Client: The target is a phage tail assembly protein from Desulfovibrio: MATPTFKPLDVEPDSSRSAVVILNYPVQLADRQLAEVTMRRPNMGDLLDHEPKAPDDVASELELIGILCGLKPSEMRLLDATDYARLQDQYVRFRAVPKP

The starting nanobody, numbered sequentially, is: QVQLQESGGGLVQSGGSLRLSCAASRNILSMLFLGWYRQAPGNQRELVASIKGETPDYYVDSVKGRFTISRDIAENTVYLQMNSLNPEDTAVYYCKGMLFEGDEIVDYWGKGTQVTVSS

Consultant: All the structures and binding outcomes here come from computation rather than measurement.

Client: What does the binder mutant F33Y+Y58L+I105T do? F33 lies against target P55, D56 and V58, Y58 against target P55, and I105 against target V58 and A59.

Consultant: Predicted binding is reduced. Y33 and L58 keep their partners, but T105 loses target A59, and contacts with target R77 thin out. Smaller or more polar side chains may suit this patch less well.

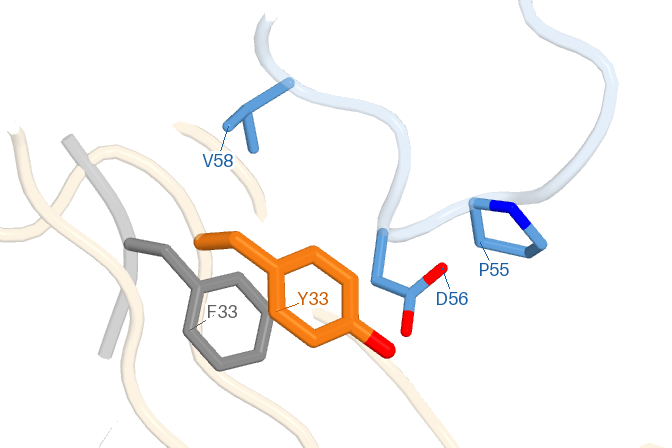
F33Y beside target P55, D56 and V58, with the old side chain gray, the new orange and the target blue. Throughout, dashed lines are the polar contacts of just the one model drawn; some don't hold up in repeat predictions, and the text doesn't count them.

Client: And L29Y+S50T+G102L? L29 rests on target T82, while S50 grazes target P55 and G102 target R77.

Consultant: It comes out behind in the prediction. Y29 and T50 gain no partners, L102 has none, and binder D103 loses its backbone hydrogen bond to target R77. Replacing glycine may constrain CDR3.

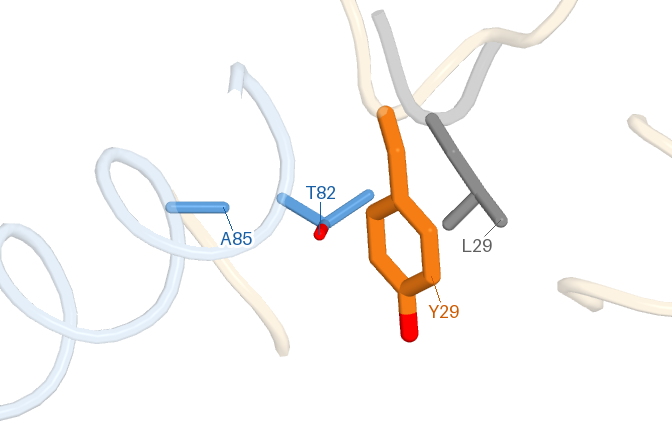
L29Y near target T82 and A85.

Client: What about L29S+F100L+D103G? L29 meets target T82, and the other two meet target R77, D103 with a salt bridge.

Consultant: Predicted binding is essentially unchanged. S29 only brushes the target, L100 disengages, and G103 keeps just the backbone hydrogen bond. The old side-chain contacts seem dispensable in this combination.

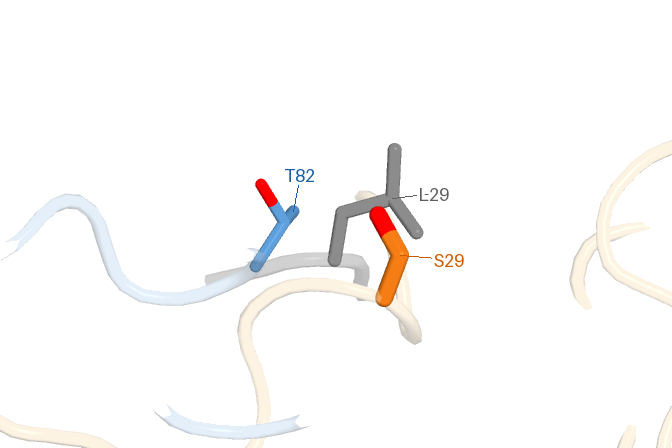
L29S beside target T82.

Client: How does D57L+D103S fare? D57 skims target P55, and D103 pairs with target R77.

Consultant: Predicted affinity is lower. L57 reaches target V92, while S103 loses the salt bridge. The previous mutant tolerates that loss, so the contacts offer no clear explanation.

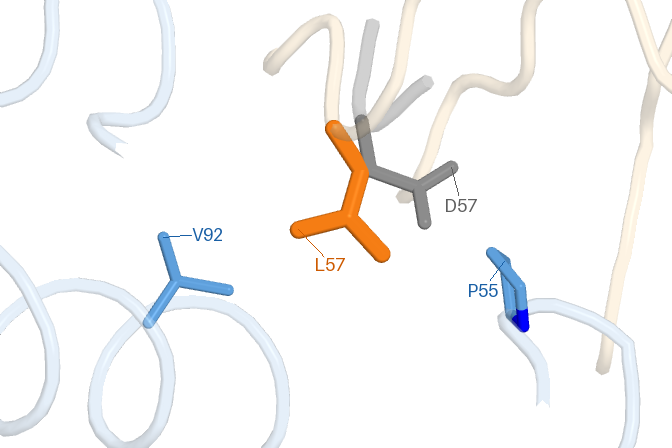
D57L with target P55 and V92.

Client: And T55I+M98Q? T55 hydrogen-bonds to target D89, and M98 sits against target D56 and V58.

Consultant: Predicted affinity is much higher, making this the running best. I55 nestles against target V11, D89, V92 and R93, with a backbone hydrogen bond to D89. Q98 keeps methionine's contacts and hydrogen-bonds to the backbone of target D56. Both nonpolar burial and the added bond plausibly help.

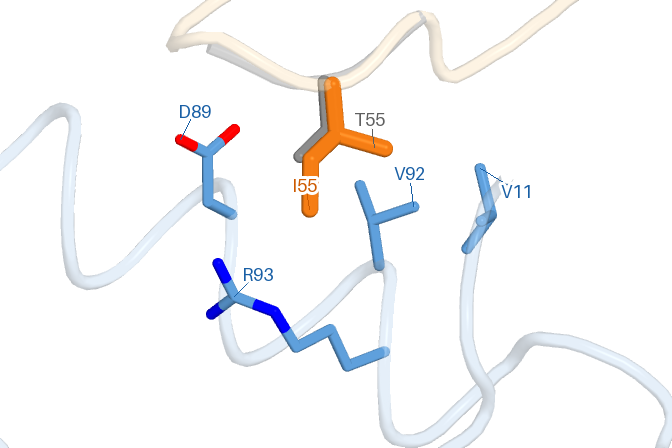
T55I among target V11, D89, V92 and R93, with the old binder laid onto the new pose.

Client: From there, what of G53D+E54I+F100Y? G53 lies near target A85, Q88 and D89, E54's backbone bonds to that D89, and F100 now touches target L62.

Consultant: It falls far behind in the prediction, with no reliable placement on the target. Aspartate may crowd glycine's space or repel target D89.

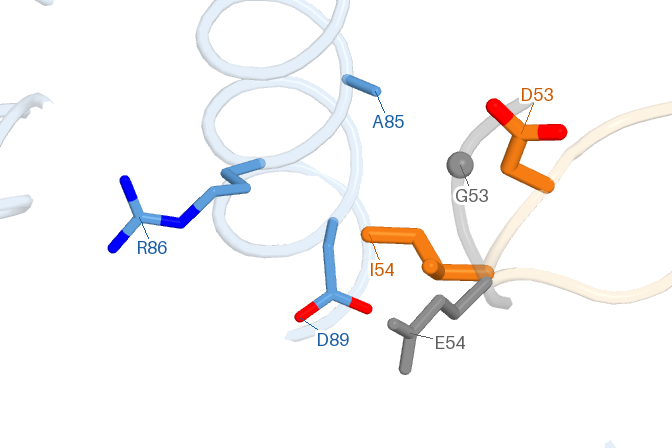
E54I and G53D near target A85, R86 and D89.

Client: And S30D+D57L? S30 grazes target A81, and D57 sits near the similarly charged target E61.

Consultant: Predicted binding is sharply reduced. L57 removes the repulsion but only skims target P55 and V92, and binder E54 and I55 lose their backbone bonds to target D89. A shift in CDR2 may outweigh the relief.

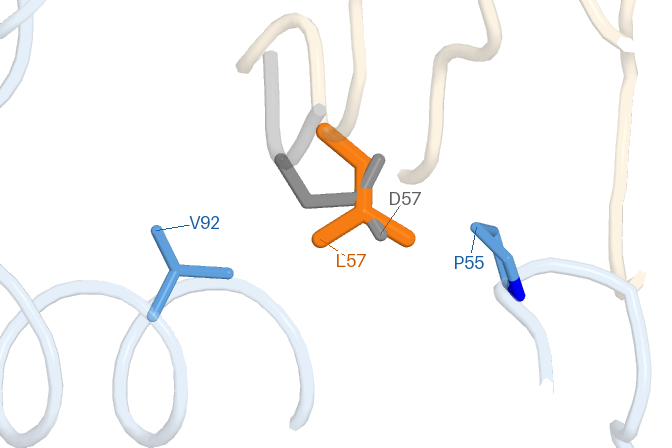
D57L near target P55 and V92.

Client: What happens with K96R+D103N+I105A? K96 and D103 form salt bridges with target D56 and R77, respectively, and I105 covers target V58 and A59.

Consultant: Predicted affinity is far lower, and the pose is uncertain. Arginine keeps the charge but may fit poorly, while the other swaps remove a charge and nonpolar bulk.

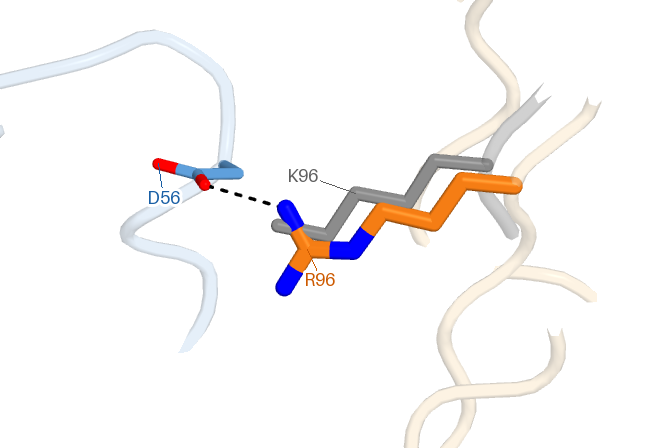
K96R beside target D56.

Client: What about F33W+K52E+G53S? F33 covers target P55, D56 and V58. K52 bridges to target E61 and bonds to the P55 backbone, and G53 lies near target Q88.

Consultant: This mutant comes out far behind in the prediction, without a dependable pose. Glutamate facing target E61 is a likely problem, though both other swaps add bulk.

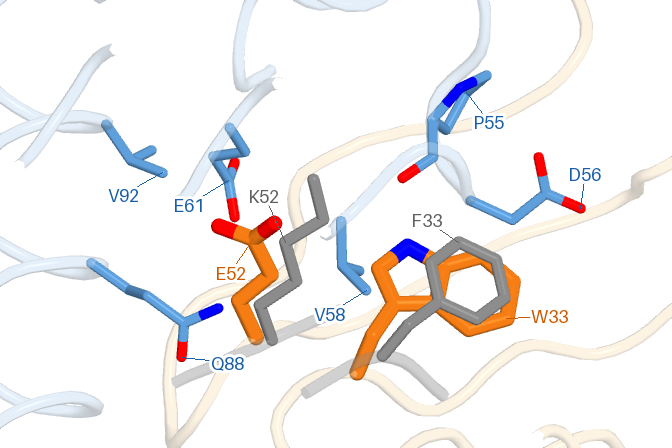
K52E and F33W with target P55, D56, V58 and E61.

Client: And E54L+Y58D+Q98H? E54's backbone bonds to target D89, Y58 leans on target P55, and Q98 bonds to target D56.

Consultant: Predicted binding is greatly reduced, and no trustworthy contacts emerge. Trading an aromatic ring for a charge beside proline could be costly, but the swaps cannot be separated.

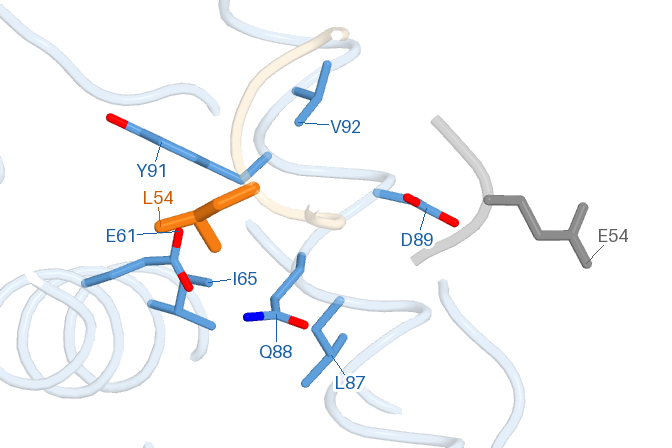
E54L near target Q88, D89 and V92, with the mutant laid onto the earlier pose.

Client: How about I55T+Q98M+F100L? I55 contacts the patch around target V92, Q98 bonds to target D56, and F100 touches target L62.

Consultant: Predicted affinity is lower. T55 retains only a hydrogen bond to target D89, M98 cannot make glutamine's bond, and L100 just brushes target R77. This supports the value of I55 and Q98 as a pair.

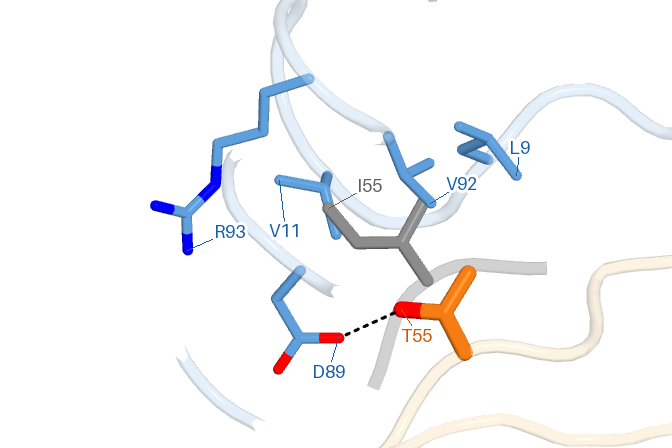
I55T among target V11, D89, V92 and R93.

Client: And S30A+F33H+F100V? S30 skims target A81, F33 spans target P55, D56 and V58, and F100 meets target L62.

Consultant: The prediction puts it behind. A30 changes little, H33 loses target V58, and V100 has no lasting contact. Reduced hydrophobic coverage is a plausible cause.

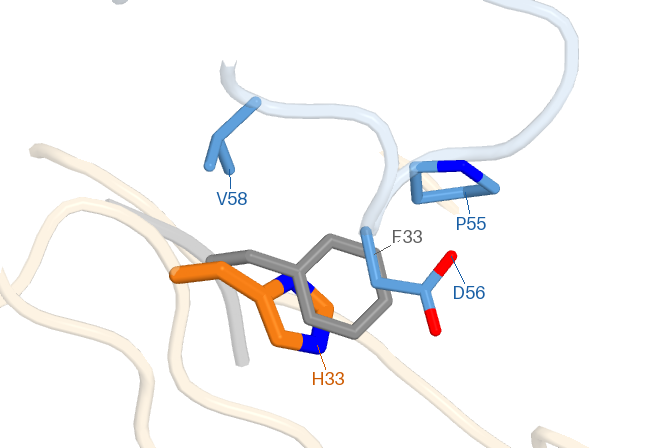
F33H beside target P55, D56 and V58.

Client: What does L29S+P56Q+Q98M do? L29 rests on target T82, P56 grazes target L9 and V92, and Q98 bonds to target D56.

Consultant: Predicted binding stays about level, so the running best stands. M98 loses target D56, while Q56 contacts target V92 and bonds to the backbone of target Q88. These changes may offset each other.

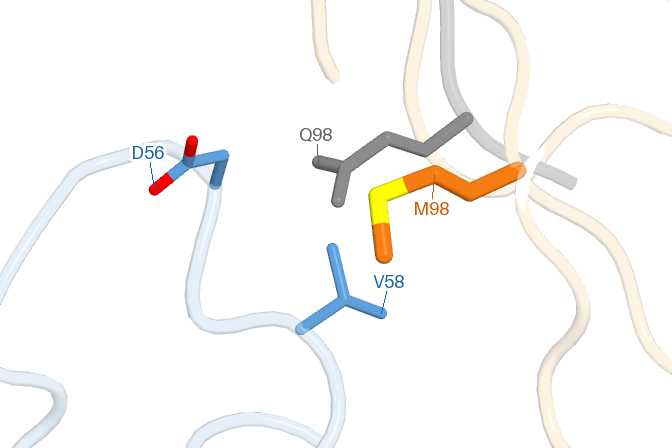
Q98M beside target D56 and V58.

Client: And L29T+K52Y+E54R? L29 touches target T82, K52 pairs with target E61, and E54's backbone bonds to target D89.

Consultant: Predicted affinity is much lower, with no settled binding position. Tyrosine cannot replace lysine's salt bridge, which may be part of the reason.

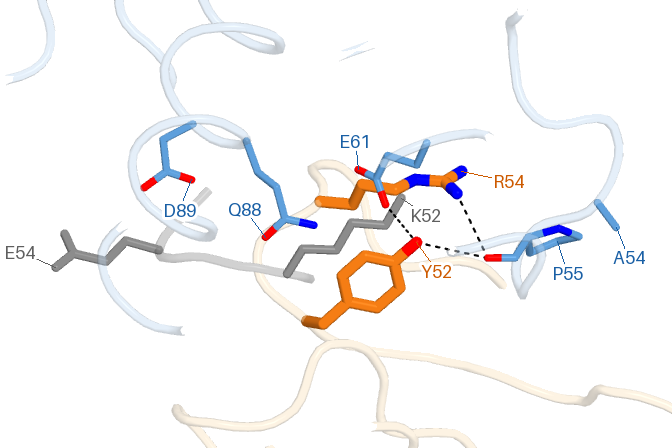
K52Y and E54R with target P55, E61, Q88 and D89.

Client: What about L29S+S30D+F100M? L29 lies on target T82, S30 near target A81, and F100 on target L62.

Consultant: It comes out ahead in the prediction and becomes the running best. The new contacts are all light: S29 with target A81 and T82, D30 with target A81, and M100 with target L62 and R77. They do not explain the gain, though polar residues may suit this edge of CDR1.

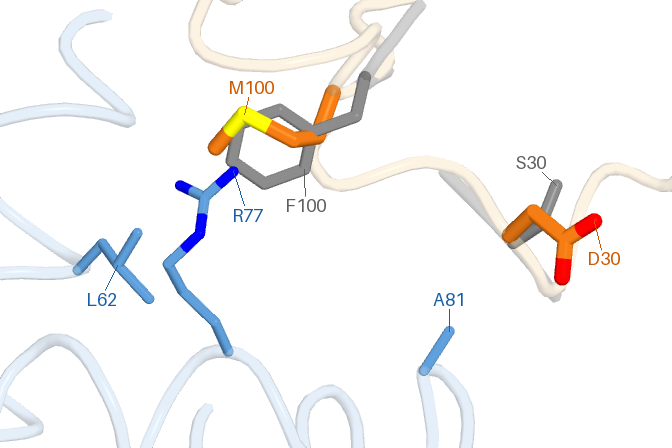
F100M and S30D with target L62, R77 and A81.

Client: On that background, how is S29R+L32I+K52I? S29 skims target A81 and T82, L32 contacts target V58, Y84 and Q88, and K52 bridges to target E61.

Consultant: Predicted binding is heavily reduced, and the pose is unreliable. Every mutant replacing K52 fares this way, suggesting that lysine matters, although it never changes alone.

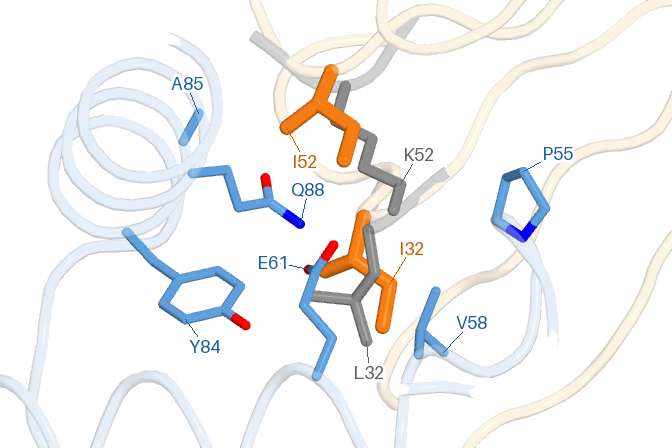
K52I and L32I near target V58, E61, Y84 and Q88, with the mutant laid onto the earlier pose.

Client: And D30S+P56K+D57L? D30 grazes target A81, P56 brushes target P8, V11 and V92, and D57 neighbors target E61.

Consultant: It comes out behind in the prediction. K56 reaches target V92 and L57 target L9, but binder D103 trades its salt bridge to target R77 for a backbone bond, and binder K52 leaves target Q88. The added packing apparently does not compensate.

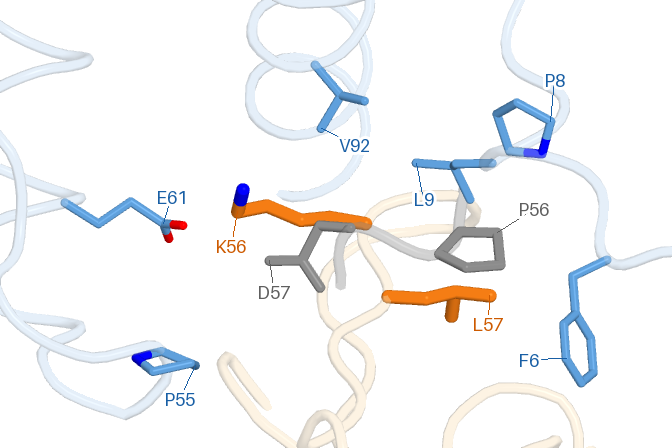
D57L and P56K with target L9, E61 and V92.

Client: What of D30S+D57L+M100L? D30 is near target A81, D57 near target E61, and M100 lightly touches target L62 and R77.

Consultant: Predicted affinity is far lower. L57 meets target V92, but L100 disengages and binder I55 loses its backbone bond to target D89. That loss echoes S30D+D57L and may signal a displaced CDR2.

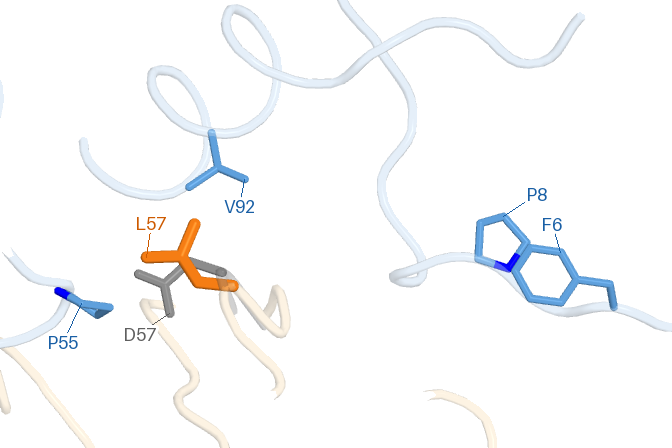
D57L among target F6, P8, P55 and V92.

Client: And P56G+D57L+D107A? P56 skims target P8, V11 and V92, D57 sits near target E61, and D107 has no stable partner on the target.

Consultant: Predicted binding is improved, giving a new running best. G56 brushes target D89 and V92, L57 grazes target K7, and A107 stays unengaged. Binder G53 gains a backbone bond to target Q88, though some contacts elsewhere lapse. The other D57L mutants all fall behind, so perhaps glycine lets CDR2 shed the repulsion while keeping its bonds to target D89. D107A could also contribute.

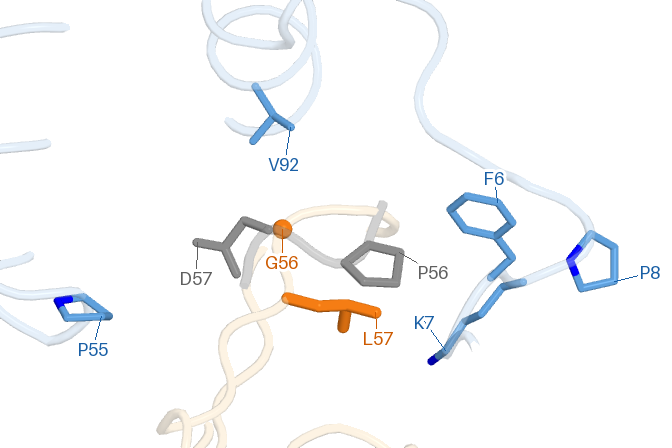
D57L and P56G near target K7, P8 and V92.

Client: Which design is best overall?

Consultant: That one, which carries L29S+S30D+T55I+P56G+D57L+M98Q+F100M+D107A. It comes out far ahead of the start in the prediction, with a confidently modelled interface: QVQLQESGGGLVQSGGSLRLSCAASRNISDMLFLGWYRQAPGNQRELVASIKGEIGLYYVDSVKGRFTISRDIAENTVYLQMNSLNPEDTAVYYCKGQLMEGDEIVAYWGKGTQVTVSS

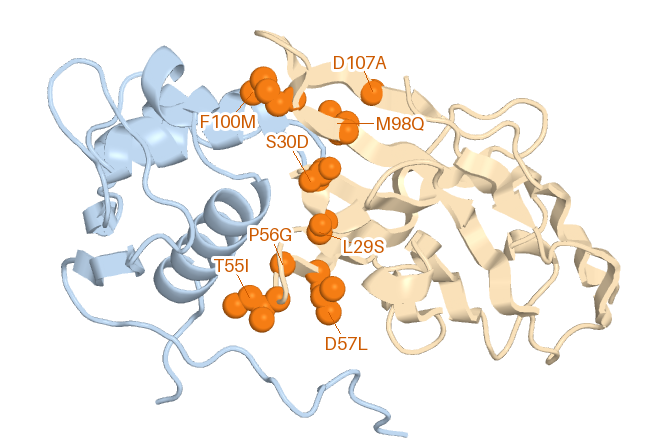
The final complex, with the target pale blue, the binder pale orange and side chains that differ from the start as orange spheres.

Client: So what does this target want from a binder?

Consultant: The predictions favor lysines at binder positions 52 and 96, facing target E61 and D56, with binder Y37 and Q98 hydrogen-bonding to that D56. They favor nonpolar or aromatic cover nearby: binder F33, L47 and Y58 on target P55, I105 on target V58 and A59, and L32 on target Y84.

In CDR2, they favor isoleucine at 55 against target V11 and V92, glycine at 53, and a backbone able to bond to target Q88 and D89. Binder positions 29, 100 and 103 appear more forgiving, and L57 comes out ahead only alongside G56 and A107.

They argue against replacing either lysine, shrinking the hydrophobic cover, or pulling CDR2 away from target D89. Since every mutant combines swaps, each single-position preference remains an inference.